# A minibinder for 5-formyltetrahydrofolate cyclo-ligase

## The starting design

The starting design was a 63-residue minibinder, with two helices joined by a loop, set against 5-formyltetrahydrofolate cyclo-ligase from Eubacteriales. All structures and binding effects described here were predicted from computer models, not measured.

Target sequence: MMDKTEIKKNLRREIKSRIEYLEDSYCQKASEIICDRVIAEPAYQTAETVFCFVGTKGEPDTAKILQEALDAGKRVGVPLCISDGVMEVRQIEDLTKDLKPGVFGILEPSPGLPIIKADEIDFAVLPCVTCDHQGNRLGHGKGYYDRFLKETKFPTCMICFEKLISGNIPMDDHDQKADSVITDAE

Starting binder: GKEEIRKELAETQKEMAAVAAPLFDILVFAFPDEKEPMALEAKLVPIGQKYKARIEELERMLQ

Here is the predicted structure of the unmutated complex.
Amino acid sequence: MMDKTEIKKNLRREIKSRIEYLEDSYCQKASEIICDRVIAEPAYQTAETVFCFVGTKGEPDTAKILQEALDAGKRVGVPLCISDGVMEVRQIEDLTKDLKPGVFGILEPSPGLPIIKADEIDFAVLPCVTCDHQGNRLGHGKGYYDRFLKETKFPTCMICFEKLISGNIPMDDHDQKADSVITDAE
Amino acid sequence: GKEEIRKELAETQKEMAAVAAPLFDILVFAFPDEKEPMALEAKLVPIGQKYKARIEELERMLQ
């Protein structure tokens, strides 16, 4: 019988293979659909402070969500991973000036930008490697989001390309579910 | 001159991106749990920081 660790390893291998199939044109169209659906969420629309990641390979491009939130006058927080699984949320005001590549190429907020505390966040958009439609998720493996979300109560929306959705995602006691899942499904 | 600095900046940014992509793949996809990727991440951070520091230095020289 395969334990959860082996199931997670196999699932990561499967998703990496699926990502290699994804065409740029699909990812661009799917990202736009996903962003439009997130923006239409009542929890997003009423939120004064939004926490949203910057999408990278295998994830929806979140630029439209981030820019729309800024244009609407919302406070916008972006993750900054510090070390040892600790994540901060830093306020940005400009996608070009306030984001620079981190050590692994992921855009991150510039040093010295204001911290947004977890209890100030009204709505969060979460990344995943894969998820199901019930909010179970396989994250990037370092536990940054699981630790950050453990003490929070704000609504969470996970986004994922429909082509990367999986079933039978193993969840440990420390793994956090999202409240909703948005994909490009029709 | 500043032309040479702009060229080195672009080359350094390109090199950093080329190094970062396979490191990201390893950290996200090669391991089942957080222990191994967290330990590896800590060892790889100085590599990326060296590139970031050089990029920042080159940007200051262009101001």
């Amino acid at each position: 019988m395969m334990d959860k660790t082996e199931i997670k390893k196999n699932l990561r291998r499967e998703i990496k293979s699926r990502i290699e199939y994804l065409e740029d044109s699909y990812c661009q169209k799917a990202s736009e659909i996903i962003c439009d659906r997130v923006i239409a969420e009542p929890a997003y629309q009423t939120a004064e402070t939004v926490f949203c990641f910057v999408g990278t390979k295998g994830e929806p491009d979140t630029a439209k969500i981030l820019q729309e939130a800024l244009d609407a006058g919302k406070r916008v927080g972006v993750p900054l991973c510090i070390s040892d699984g600790v994540m901060e949320v830093r306020q940005i005001e400009d996608l070009t000036k306030d984001l620079k590549p981190g050590v692994f190429g992921i855009l991150e907020p510039s040093p010295g930008l204001p911290i947004i505390k977890a209890d100030e966040i009204d709505f969060a958009v979460l990344p995943c490697v894969t998820c199901d439609h019930q909010g179970n998720r396989l994250g990037h493996g370092k536990g940054y989001y699981d630790r950050f979300l453990k003490e929070t109560k704000f609504p969470t929306c996970m986004i994922c390309f429909e082509k990367l959705i999986s079933g039978n995602i193993p969840m440990d006691d420390h793994d956090q579910k999202a409240d909703s899942v948005i994909t490009d499904a029709e | 001159g500043k032309e040479e600095i702009r060229k080195e900046l672009a080359e350094t940014q390109k090199e950093m991106a080329a190094v970062a992509a396979p490191l990201f793949d390893i950290l996200v996809f090669a391991f089942p749990d957080e222990k191994e990727p967290m330990a590896l991440e800590a060892k790889l951070v100085p590599i990326g920081q060296k590139y970031k520091a050089r990029i920042e230095e080159l940007e200051r020289m262009l101001q």

The binder's Ala20, Leu23 and Leu27 in the first helix, and Glu41, Leu44 and Val45 in the second, gathered around Phe104 in a target loop. Nearby, binder Phe24 rested on target Thr56 and Ile106, while binder Phe29 lay against target Arg12, Lys16 and Ile19. Salt bridges included those from binder Asp25 and Glu41 to target Lys16 and Lys142, respectively.

Each variant was built on the current lead, initially this design, and compared with it.

## Leu27→Phe

The Leu27→Phe mutation was predicted to compromise affinity. The leucine had packed against target Phe104, but the variant could not be placed reliably on the target. The larger ring may have been hard to accommodate in this setting, and the mutation was set aside.

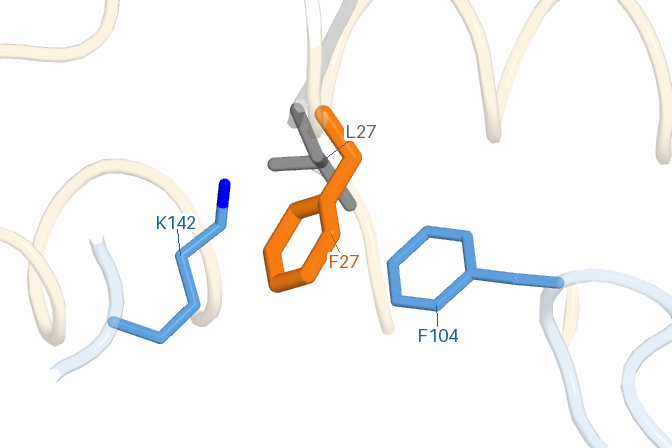
Leu27→Phe beside target Phe104 and Lys142, with the old side chain gray, the new one orange and target residues blue. Each close-up shows one of several predicted models, with close polar atoms joined by dashes; some don't hold up in repeat predictions, and the text doesn't count them.

## Leu27→Thr

With Leu27→Thr, predicted affinity held about steady. The small polar side chain left target Phe104 and instead touched and hydrogen-bonded to target Lys142. The polar gain plausibly offset the hydrophobic loss, and the lead was unchanged.

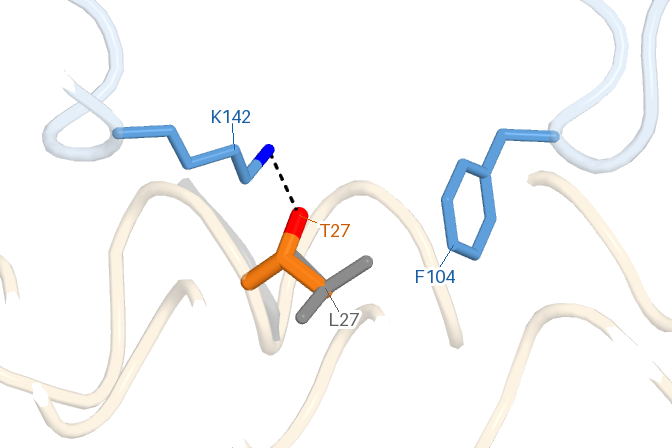
Leu27→Thr with target Phe104 and Lys142.

## Leu44→Glu

The binding outlook for Leu44→Glu was likely negative. Leu44 had pressed on target Phe104 from the second helix, and with glutamate no dependable binding arrangement emerged. Burying a carboxylate against an aromatic ring is costly, which may explain the result. Leucine stayed.

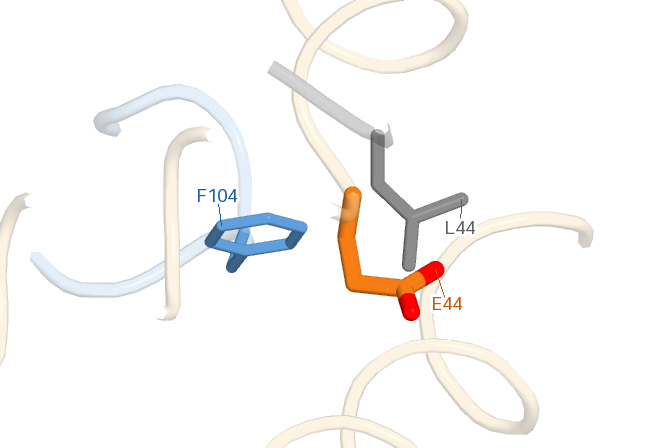
Leu44→Glu near target Phe104, with the variant overlaid on the earlier design's pose.

## Val28→Thr

When the binder took on Val28→Thr, its predicted engagement with the target was preserved. Threonine resembles valine in shape, and it kept both the packing on target His140 and the backbone hydrogen bond to target Arg12. The starting design remained the lead.

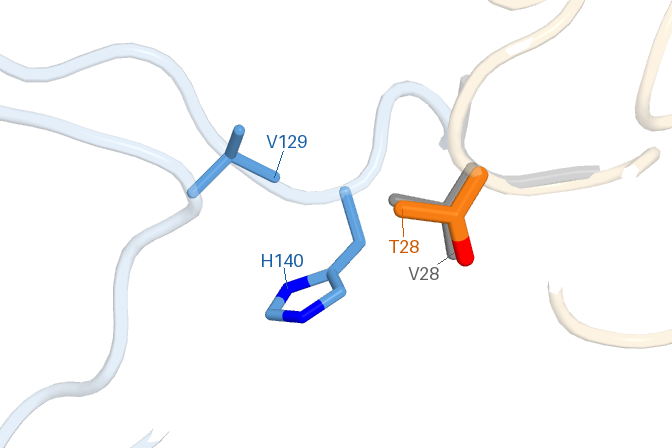
Val28→Thr with target Val129 and His140.

## Ala20→Ser and Leu27→Phe

With Ala20→Ser and Leu27→Phe together, the modelled hold on the target tightened greatly. Ser20 kept alanine's contact with target Phe104 and added a hydrogen bond to the backbone of target Val103. Phe27 also retained Phe104, while gaining packing and a backbone hydrogen bond with target Lys142. These gains came despite the loss of binder Met16's contact with Val103, Asp25's salt bridge and Val28's bond to Arg12.

Since Phe27 alone had fared worse, the serine may have anchored the helix in a position that suited the ring. Serine was never tested alone, however, so the credit belonged to the pair. This variant became the current lead.

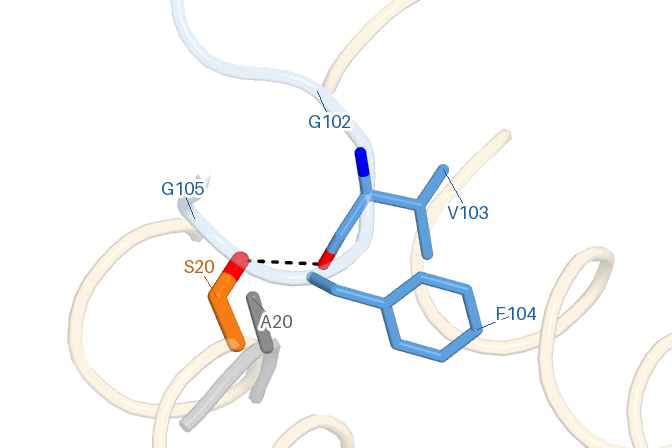
Ala20→Ser beside the target's Gly102, Val103, Phe104 and Gly105.

## Val28→Thr with Ser20 and Phe27

In this background, the Val28→Thr mutation boosted predicted affinity. Thr28 still touched target His140 and restored the backbone hydrogen bond to target Arg12. Binder Asp25 recovered its salt bridge, and binder Leu23 and Phe27 reached target Val103 and Ile106, respectively. Meanwhile, binder Ser20 and Phe24 slipped off Phe104, and Phe27 lost its bond to Lys142.

The benefit seemed to come from a resettling of the helix, which could explain why the same mutation had been neutral earlier. Thr28 was carried forward.

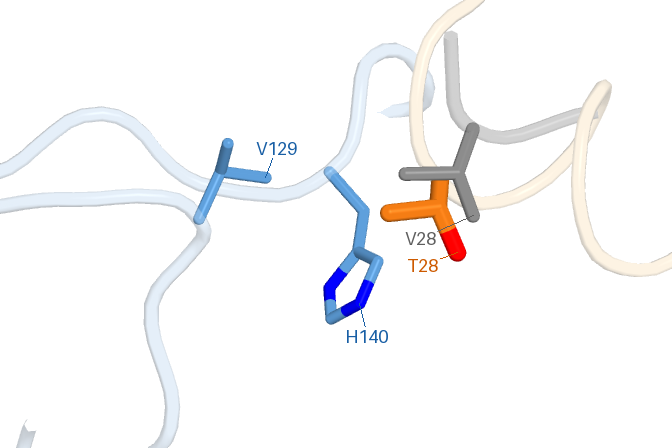
Val28→Thr next to target Val129 and His140.

## Phe31→Leu

Predicted affinity held after Phe31→Leu. In the binder's loop, Phe31 had spread across target Thr5, Lys8, Lys9, Arg12 and Gly141. Leucine gave up Thr5 and Lys8, suggesting that the ring's extra reach contributed little. The lead did not change.

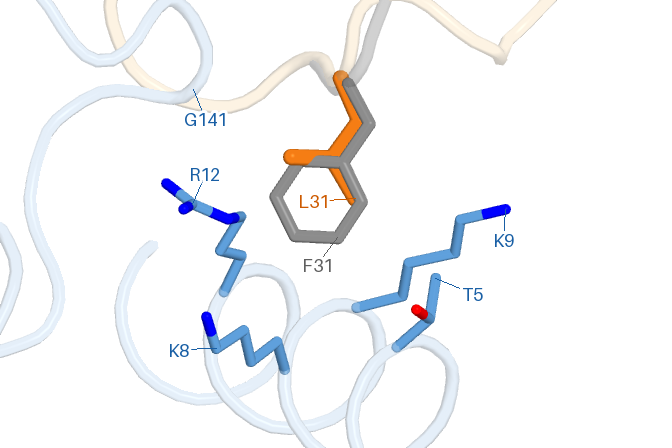
Phe31→Leu among target Thr5, Lys8, Lys9, Arg12 and Gly141.

## Gln49→Met

For Gln49→Met, the binding outlook was likely neutral. Both side chains only grazed target Val103 from the second helix, so added hydrophobicity apparently had little to act on. Glutamine was retained.

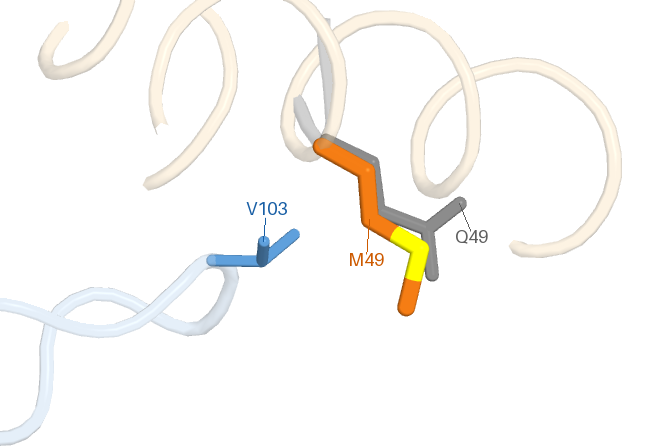
Gln49→Met near target Val103.

## Glu41→Phe

When the binder took on Glu41→Phe, its predicted engagement was impaired. Phenylalanine still packed on target Phe104 but could not replace the salt bridge to target Lys142. Binder Ser20 regained Phe104, yet Leu23 lost target Val103, and Phe27 lost target Ile106 and His140. The charge pair probably helped position the helices, and Glu41 stayed.

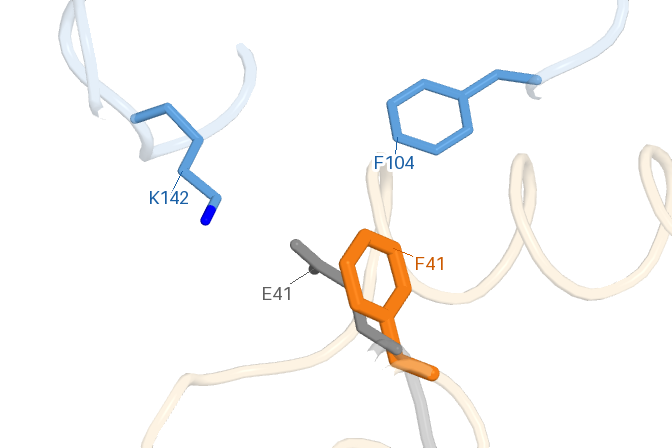
Glu41→Phe with target Phe104 and Lys142.

## Phe31→Ser

With Phe31→Ser present, the binder's hold was predicted to tighten. Serine exchanged the ring's broad packing for a hydrogen bond to target Arg12. Binder Pro32 gained contact with target Lys142, while Thr28 lost its backbone bond to Arg12.

Given that leucine had been neutral here, this lysine- and arginine-rich surface appeared to prefer a small polar partner to hydrophobic bulk. The variant became the current lead.

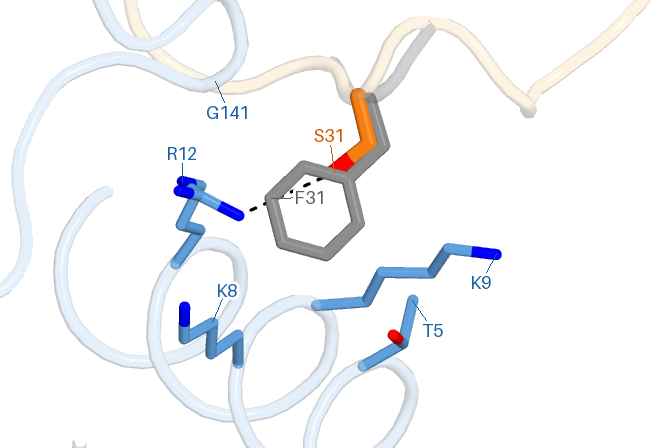
Phe31→Ser facing target Thr5, Lys8, Lys9, Arg12 and Gly141.

## Phe24→Val and Glu41→Lys

The paired mutations Phe24→Val and Glu41→Lys compromised predicted affinity. The shorter Val24 kept target Ile106 but no longer reached Thr56 or Lys57. Lys41 stayed on target Phe104 and removed a like-charge approach to target Asp84, but sacrificed the Lys142 salt bridge.

New contacts elsewhere, including a salt bridge from binder Glu34 to target Arg13, evidently did not compensate. Either mutation could have been responsible, and neither was kept.

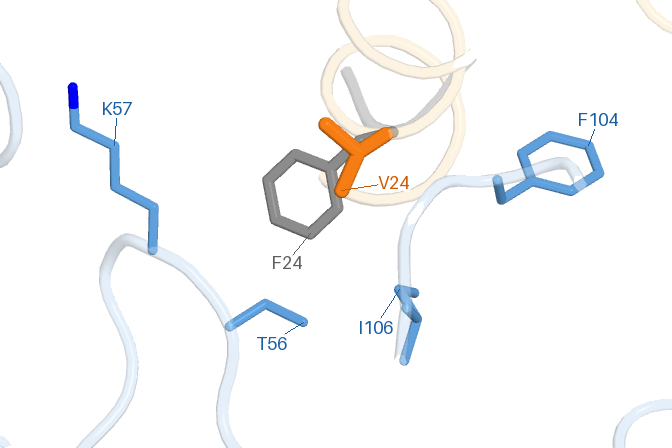
Phe24→Val with target Thr56, Lys57, Phe104 and Ile106.

## Pro32→Leu and Glu41→Ile

As a result of Pro32→Leu and Glu41→Ile, predicted affinity fell sharply. Leu32 kept proline's contact with target Lys142 but lost Gly141. Ile41 made no lasting target contact, forfeiting both Phe104 and the salt bridge, and binder Phe27 left target Cys81.

Removing proline may also have loosened the loop. The effects could not be separated, although every replacement of Glu41 had accompanied a decline. The lead stood.

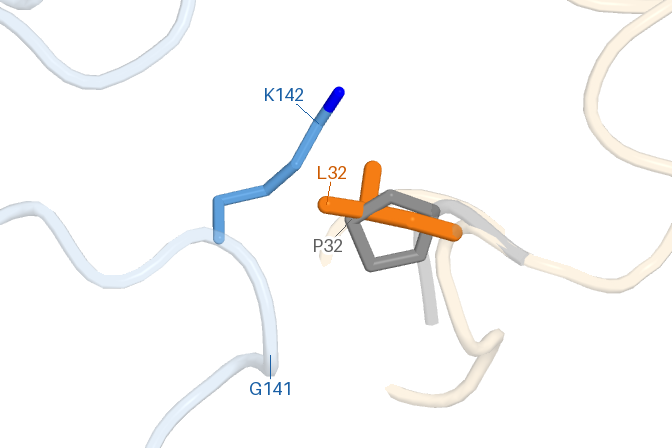
Pro32→Leu beside target Gly141 and Lys142.

## Glu34→Asn

The binding outlook for Glu34→Asn was likely negative. Glu34 had lain against target Lys9, whereas the shorter, neutral asparagine found no stable partner. Binder Asp33 also lost its salt bridge to Lys9, and Phe29 lost target Val129. Glutamate's length and charge may have held the loop against this basic surface, and it was retained.

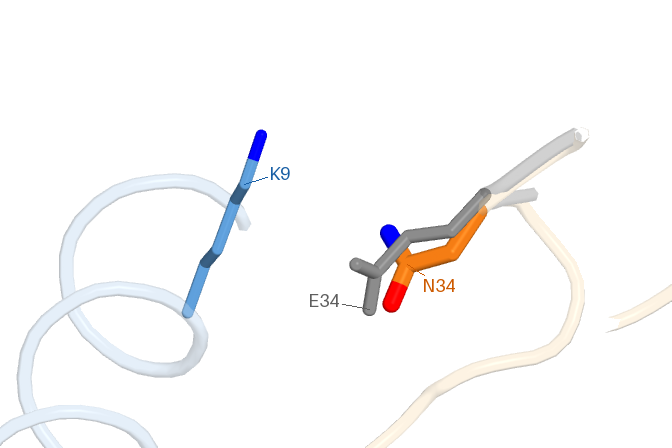
Glu34→Asn near target Lys9.

## Leu23→Arg and Phe24→Leu

When the binder took on Leu23→Arg and Phe24→Leu, its predicted engagement was severely impaired. Arg23 still touched target Val103 and Phe104, but brought a charge to that hydrophobic patch. Leu24 kept target Thr56 and Ile106 and traded Lys57 for Phe104.

Binder Phe27 lost target Cys81 and Ile106, suggesting disrupted central packing despite some gains elsewhere. Neither mutation could be singled out, and both were dropped.

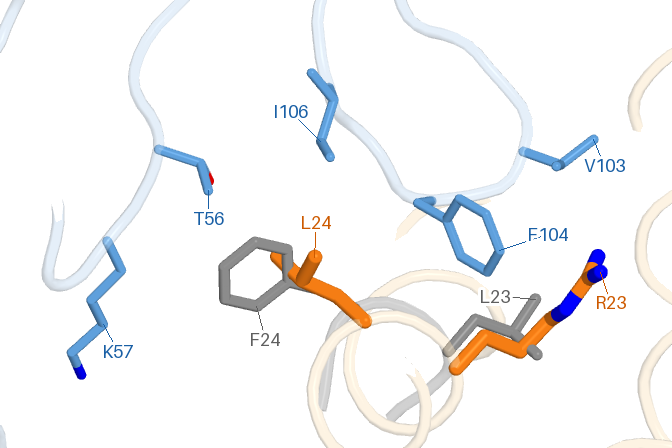
Phe24→Leu and Leu23→Arg with target Thr56, Lys57, Val103, Phe104 and Ile106.

## Phe27→Tyr

With Phe27→Tyr in place, the modelled hold stayed about the same. Tyrosine preserved the ring's packing on target Phe104, Ile106, His140 and Tyr144 but lost Cys81, and binder Phe29 lost target Val129. The added hydroxyl brought no apparent benefit, so phenylalanine remained.

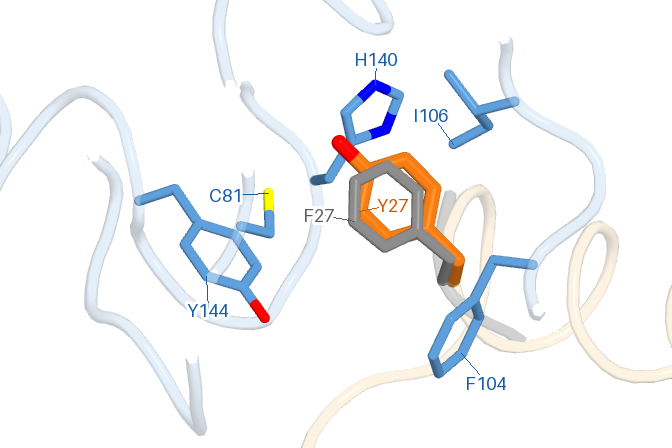
Phe27→Tyr among target Cys81, Phe104, Ile106, His140 and Tyr144.

## The best design

The best design combined Ala20→Ser, Leu27→Phe, Val28→Thr and Phe31→Ser. It was predicted to bind far better than the starting design, with a confidently modelled interface.

Final binder: GKEEIRKELAETQKEMAAVSAPLFDIFTFASPDEKEPMALEAKLVPIGQKYKARIEELERMLQ

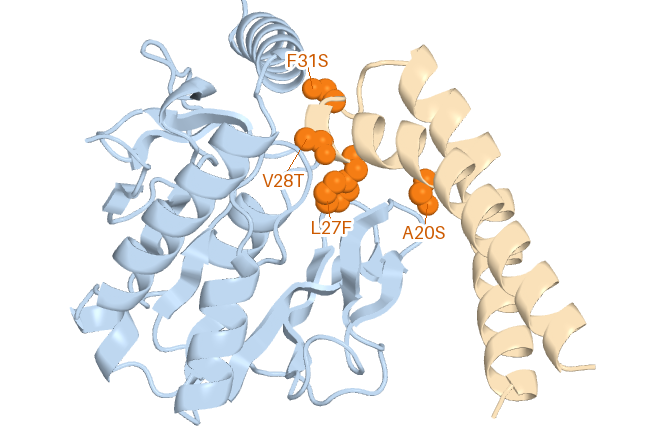
The final complex, with the target pale blue, the binder pale orange and side chains that differ from the start as orange spheres.

## What this target wants from a binder

The predictions favored a hydrophobic center around target Phe104 and Ile106. There, binder position 27 suited phenylalanine or tyrosine once Ser20 was present to hydrogen-bond with the backbone of target Val103, and Thr28 helped in that setting. The models also supported keeping binder Leu44, along with Leu23 and Phe24, although those two were changed only in paired mutations.

Around this center, the predictions favored polar partners for the target's basic residues: binder Ser31 for Arg12, Asp33 and Glu34 for Lys9, and Glu41 for Lys142. They argued against putting an acid at position 44, shrinking Phe24 alongside other changes, or removing the acids at 34 and 41. Hydrophobic side chains at 31 and 49 offered no predicted advantage.